# Nanobody substitutions against a Brassica No apical meristem-associated C-terminal domain-containing protein

Target sequence: MRPPGVKATKSRGKKTVDEENAMKKFETMWNIKQQDMAMKERLSKMRFLDSLVAKKEHLSDYEEALKQKFTKELLFN

Starting nanobody, numbered sequentially along the chain: QVQLQESGGGLVQAGGSLRLSCAASGSSFSSGFVTWYRQAPGKQREWVATMIMSGSTLYASSVEGRFTLSRDNAKNTVYLQMNSLKPEDTAVYYCNLLTVVGRYWGQGTQVTVSS

The predicted pose of the binder on its target:
């Protein structure tokens, strides 16, 4: 006579593998989303710095501070 | 795959000139920021000059007026014209491309300025 724990163990084992696979799929999708968000943030900073450097008019003190900030952030690392 | 190849380094006397080249494959220089860095032995890597996507340039104060960054889109190559060289400019010079996807480095080219 087979104890119920043996069946439950096999069922739990398969559930654990299925849960592990689902977690791996979630982690993959999450990493892709994080990479997409990081790329969009980088693009925004690059476009902003590009516009400040290309501006023909004199930069305000605030704009100059932002130019220096993004220069350090994007270029000094 | 993006690859960068620097060339044009060498030995030059103080006051002389060199032109460094950085050729790219797998991406266009107009799609990102192109930066030259340099590193002397025992020192941290130093930012030298950057060309942004629009083609405008930024220079470190230590090289401004002496170095000129330019780009040839047809050859997918950027140049660093280095004039009035000083012994303090002695370093390995690295080309870098920053795009939305990533940062890419060349292997470096040695510049040695003798007094």

All structures and effects on binding described here come from calculation, and none has been measured.

## CDR2 and the neighboring loops

What happens when the binder's CDR2 takes the substitution S56A?

The change is predicted to be neutral. Serine only grazes target V53 and A54, and although alanine settles against V53, this small nonpolar contact seems to add little. The starting design remains the parent, the best design so far and the basis for the next step.

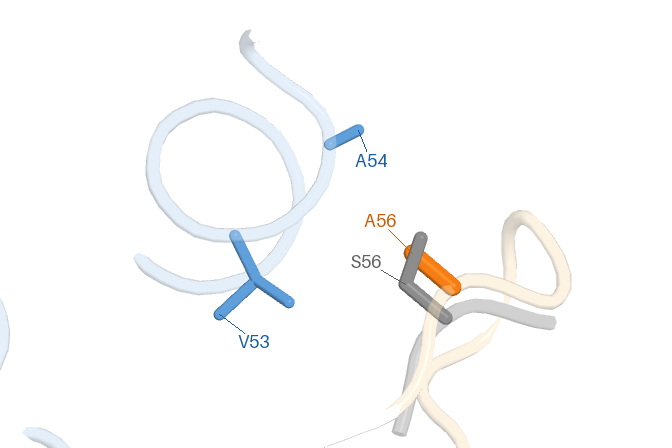
S56A is shown beside target V53 and A54, with the old side chain gray, the new one orange and target residues blue. The close-ups each come from a single predicted structure, whose polar contacts are dashed; the text goes by what most predictions agree on, which may be fewer bonds.

How does the binder fare with F33Y in CDR1 and I52R in CDR2?

The calculation strongly disfavors the pair. In the parent, F33 rests on target M46 and L49, and I52 on target D50 and V53. The variant cannot be placed reliably, so its contacts are unknown and this step cannot assign blame to either substitution.

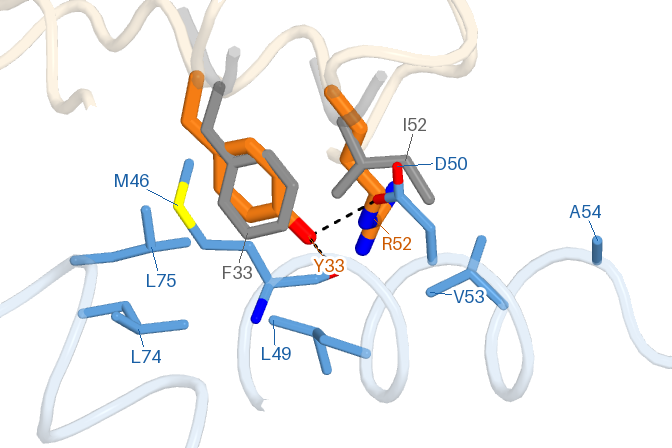
F33Y and I52R are shown with target M46, L49, D50, V53, A54, L74 and L75.

Do S28T in CDR1 and V101I in CDR3 make a difference?

Together they are predicted to be neutral. Neither residue at binder position 28 keeps a steady hold on the target. V101 brushes target M39 and R42, and isoleucine only R42, so the added carbons appear to find little to cover.

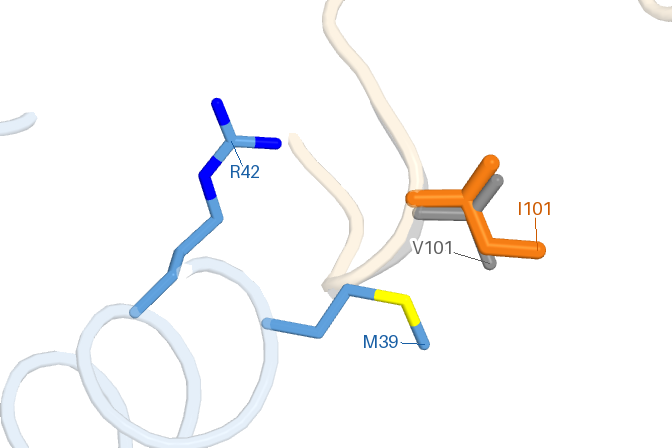
V101I is shown near target M39 and R42.

What does L58S do in CDR2?

It is predicted to be deleterious. Leucine lies against target V53, whereas the serine variant has no dependable bound arrangement. A short polar side chain probably cannot replace that hydrophobic contact.

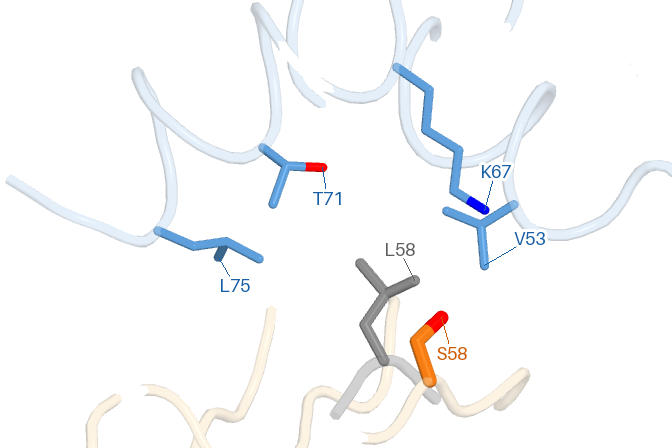
L58S appears with target V53, K67, T71 and L75.

What comes of pairing F33L in CDR1 with S56F in CDR2?

This step is disfavored by the calculation. It removes the ring that meets target M46 and L49 and adds one where serine skims target V53 and A54. Lost packing or new crowding could be responsible, but the modelled complex is too uncertain to say.

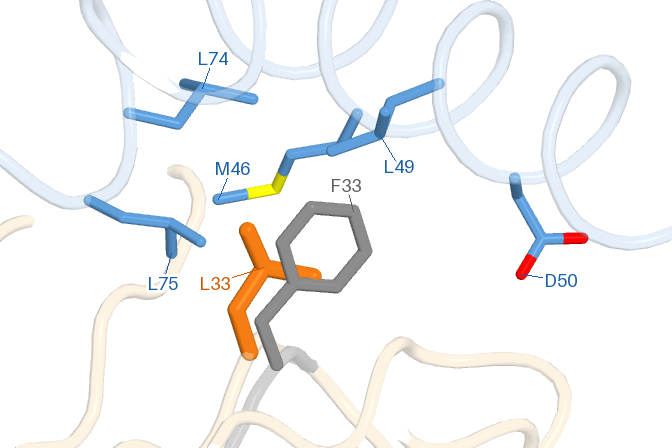
F33L appears with target M46, L49, D50, L74 and L75.

How are I52K and M53R received in CDR2?

They are predicted to be strongly deleterious. Binder I52 contacts target D50 and V53, while M53 lies along target M46, R47 and D50 and hydrogen-bonds to D50 through its backbone. No reliable placement emerges for the variant. Positive charges might complement D50, but lost nonpolar packing and repulsion from R47 may outweigh that attraction.

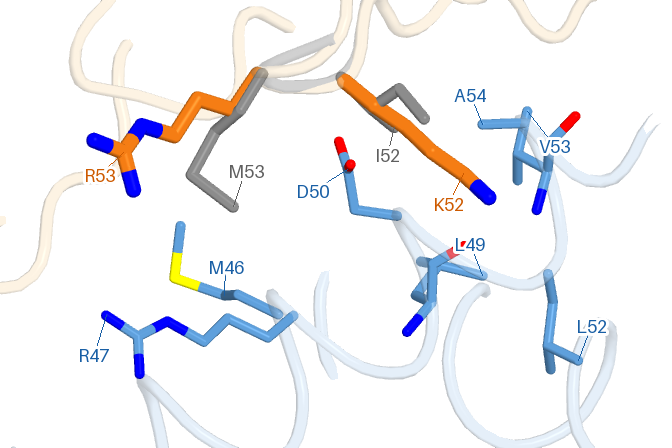
I52K and M53R are laid onto the parent's pose, with target M46, R47, L49, D50, L52, V53 and A54.

## CDR1 and CDR3

What does F33Y do on its own?

The calculation is indifferent to it. Tyrosine keeps the contacts with target M46 and L49, leans on D50, and hydrogen-bonds to D50 and the M46 backbone. However, binder M53 and S54 lose their backbone bonds to D50, and M53 leaves target R47, so gains and losses may cancel. This suggests that I52R, alone or in combination, drives the earlier pair's poor result.

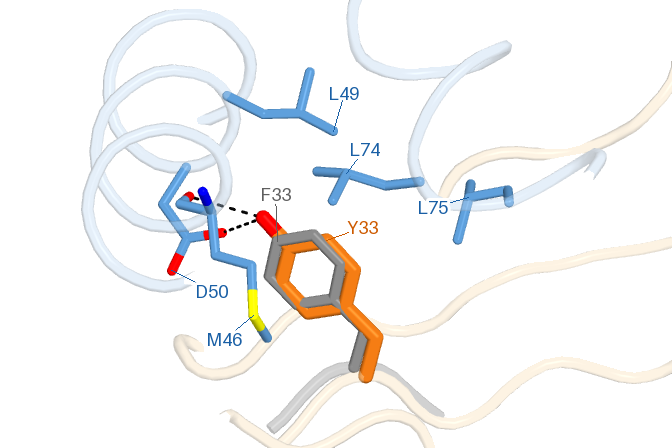
F33Y is drawn with target M46, L49, D50, L74 and L75.

And V101I on its own?

It too is predicted to be neutral. Valine's faint contacts with target M39 and R42 again give way to a faint one with R42. This edge of CDR3 seems to accept either branched side chain.

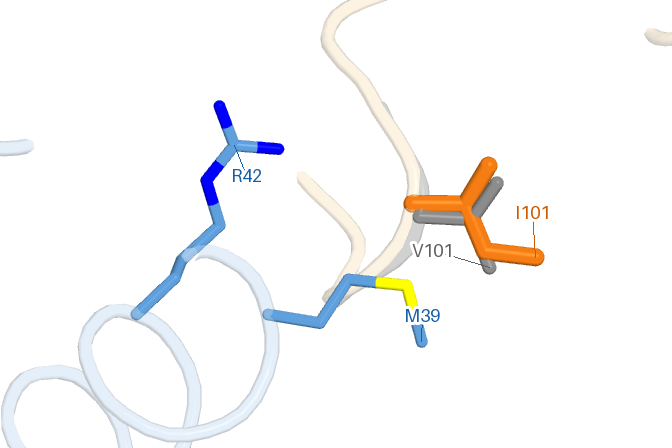
V101I is drawn beside target M39 and R42.

How does CDR3 respond to T99I with G102A?

Predicted binding is essentially unchanged. Binder position 99 hydrogen-bonds to target R42 through its backbone, which isoleucine also supplies, and position 102 still only skims R42. Elsewhere, binder F33 gains contact with target D50 while M53 loses target R47.

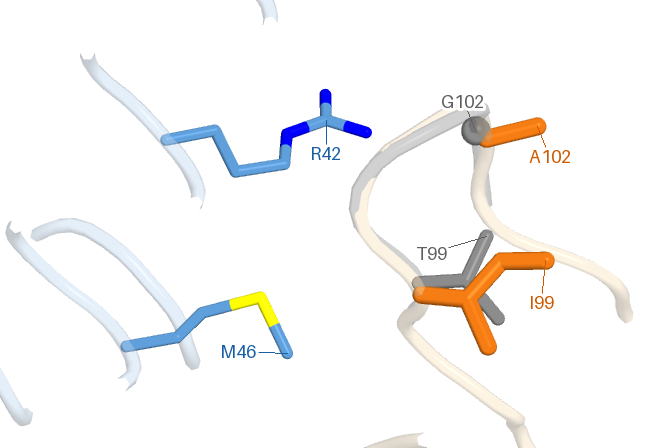
T99I and G102A are shown with target R42 and M46.

What follows from T35A in CDR1?

The calculation disfavors it, so the starting design is still the parent. Threonine lightly touches target L75, while alanine makes no lasting contact. Binder R103 also moves away from the similarly charged target R42, which should hardly hurt, so the contacts do not explain the penalty well.

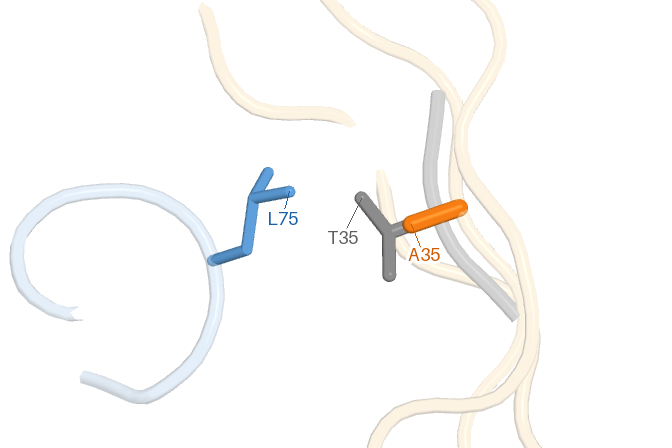
T35A is shown beside target L75.

What about T35N in CDR1 together with V100F in CDR3?

The pair is predicted to be beneficial, and this variant becomes the parent. Asparagine keeps the light touch on target L75. Phenylalanine meets target L43 as valine does, but without the backbone hydrogen bond to target R42. Binder L98 and R103 also draw away from R42. A larger nonpolar surface or reduced charge repulsion may help, though neither substitution can be credited alone.

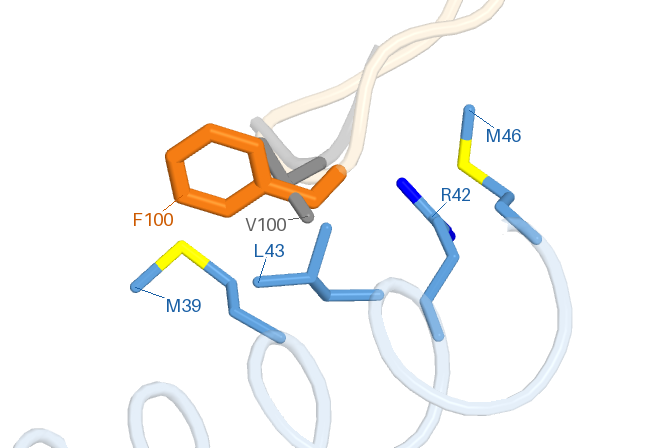
V100F is shown with target M39, R42, L43 and M46.

How does this parent take F33Q in CDR1?

The substitution is strongly disfavored by the calculation. The phenyl ring covers target M46 and L49, and with glutamine the binder finds no trustworthy placement. Since tyrosine is tolerated here in the starting design, a broad aromatic face is probably what this hydrophobic patch needs.

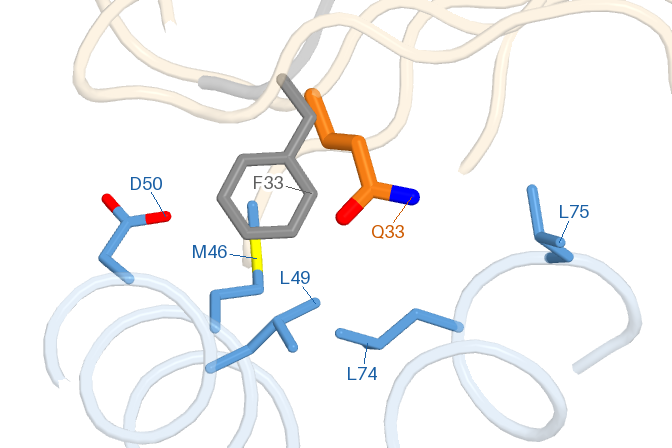
F33Q is shown with target M46, L49, D50, L74 and L75.

What is the effect of G32F in CDR1 with L98F in CDR3?

The combination is predicted to be deleterious. Glycine grazes target M46, but its replacement has no stable partner. At position 98, phenylalanine retains target M46 and L74 and adds R42. Binder W47 gains target T71, while M53 loses M46. The added bulk may disturb the fit around M46, although the two effects cannot be separated.

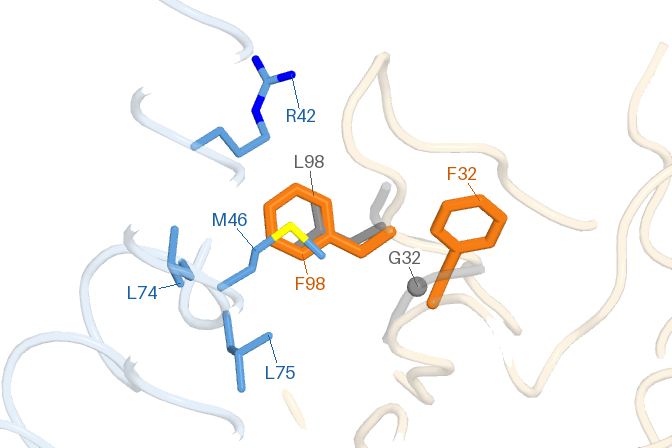
G32F and L98F appear with target R42, M46, L74 and L75.

Where does F100P in CDR3 lead?

The calculation favors it, and P100 joins N35 in the new parent. Whereas phenylalanine rests only on target L43, proline nestles against M39, L43 and M46. Its compact ring seems to suit this nonpolar helix face, and its restricted backbone may also steady the loop.

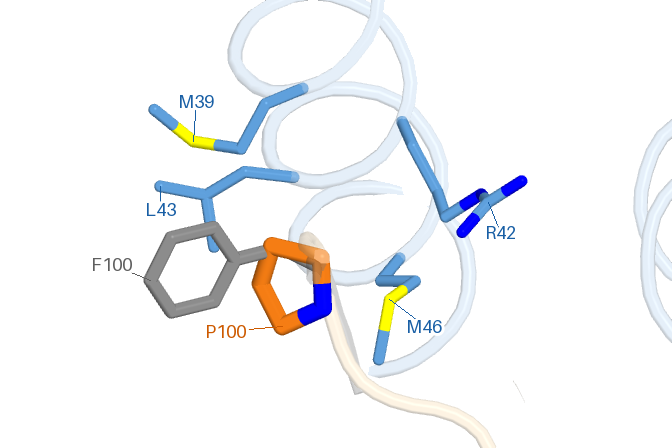
F100P appears with target M39, R42, L43 and M46.

## CDR2 and CDR3 along the target helix

What does S56A do with N35 and P100 in place?

Once more the prediction is neutral, and serine stays. Glancing contacts with target V53 and A54 become a closer one with V53, just as in the starting design. The serine hydroxyl seems to matter little in either setting.

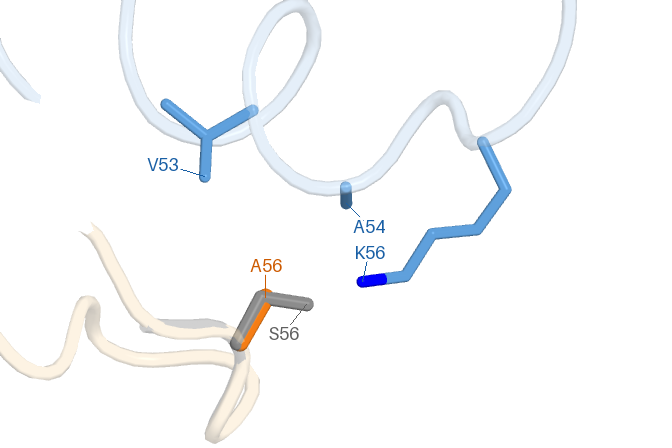
S56A is drawn with target V53, A54 and K56.

How does P100I in CDR3 compare with the parent?

It is predicted to be deleterious, so proline is kept. Isoleucine restores the backbone hydrogen bond to target R42 and retains L43, but gives up M39 and M46. Binder M53 loses target R47 and S54 its backbone bond to target D50, although W47 gains target T71. Proline's wider packing appears to be worth more than the recovered bond.

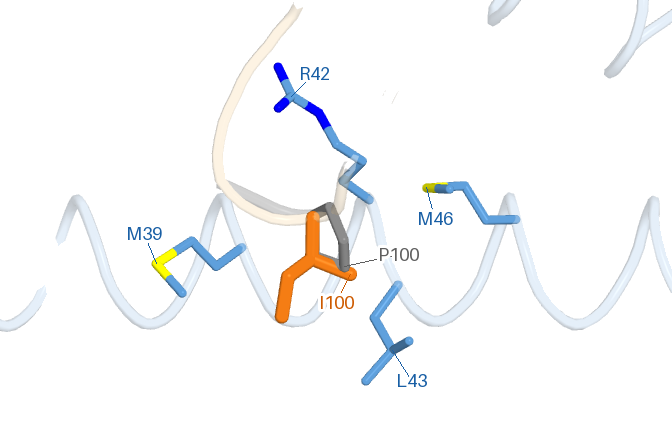
P100I is drawn with target M39, R42, L43 and M46.

What happens with I52T in CDR2?

This substitution is favored by the calculation and carried forward. Threonine preserves the packing against target D50 and V53 and adds a hydrogen bond to D50. Binder S56 closes onto target V53 and A54, and F33 gains packing against D50 as M53 loses it. A short hydroxyl-bearing side chain probably serves this mixed polar and nonpolar site in a way that long lysine or arginine cannot.

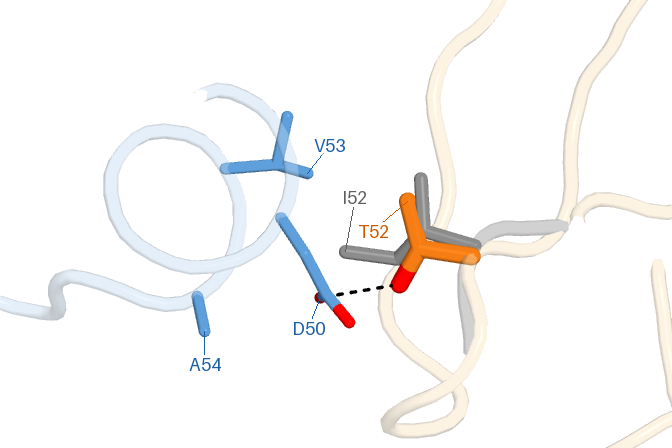
I52T is drawn with target D50, V53 and A54.

## The whole interface

The best design carries T35N, I52T and V100P, and the calculation strongly favors it over the start. Its interface is predicted with moderate confidence.

Its sequence is: QVQLQESGGGLVQAGGSLRLSCAASGSSFSSGFVNWYRQAPGKQREWVATMTMSGSTLYASSVEGRFTLSRDNAKNTVYLQMNSLKPEDTAVYYCNLLTPVGRYWGQGTQVTVSS

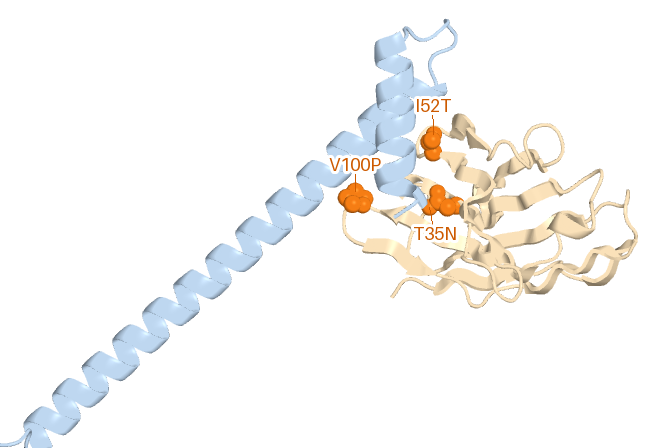
The final complex has the target in pale blue and the binder in pale orange, with side chains that differ from the start as orange spheres.

What, then, does this target want from a binder? The predictions favor nonpolar cover for its helices. An aromatic ring at binder position 33 meets target M46 and L49, proline at 100 fits M39, L43 and M46, and leucine at 58 covers V53. Binder M53 and L98 also surround target M46, while Y37, W47 and T50 gather around target L75.

The favored polar contacts center on target D50, which takes hydrogen bonds from binder T52, S54 and the M53 backbone. Further bonds link the binder's T99 backbone to target R42, and Y37 and R103 to the backbones of target L75 and L74, respectively.

Conservative changes at binder positions 28, 56, 101 and 102 make little computed difference. The predictions argue against glutamine at 33, alanine at 35, serine at 58 and trading proline for isoleucine at 100. They also disfavor long basic residues at 52 and 53 and added rings at 32, 56 and 98, although that evidence comes only from paired substitutions.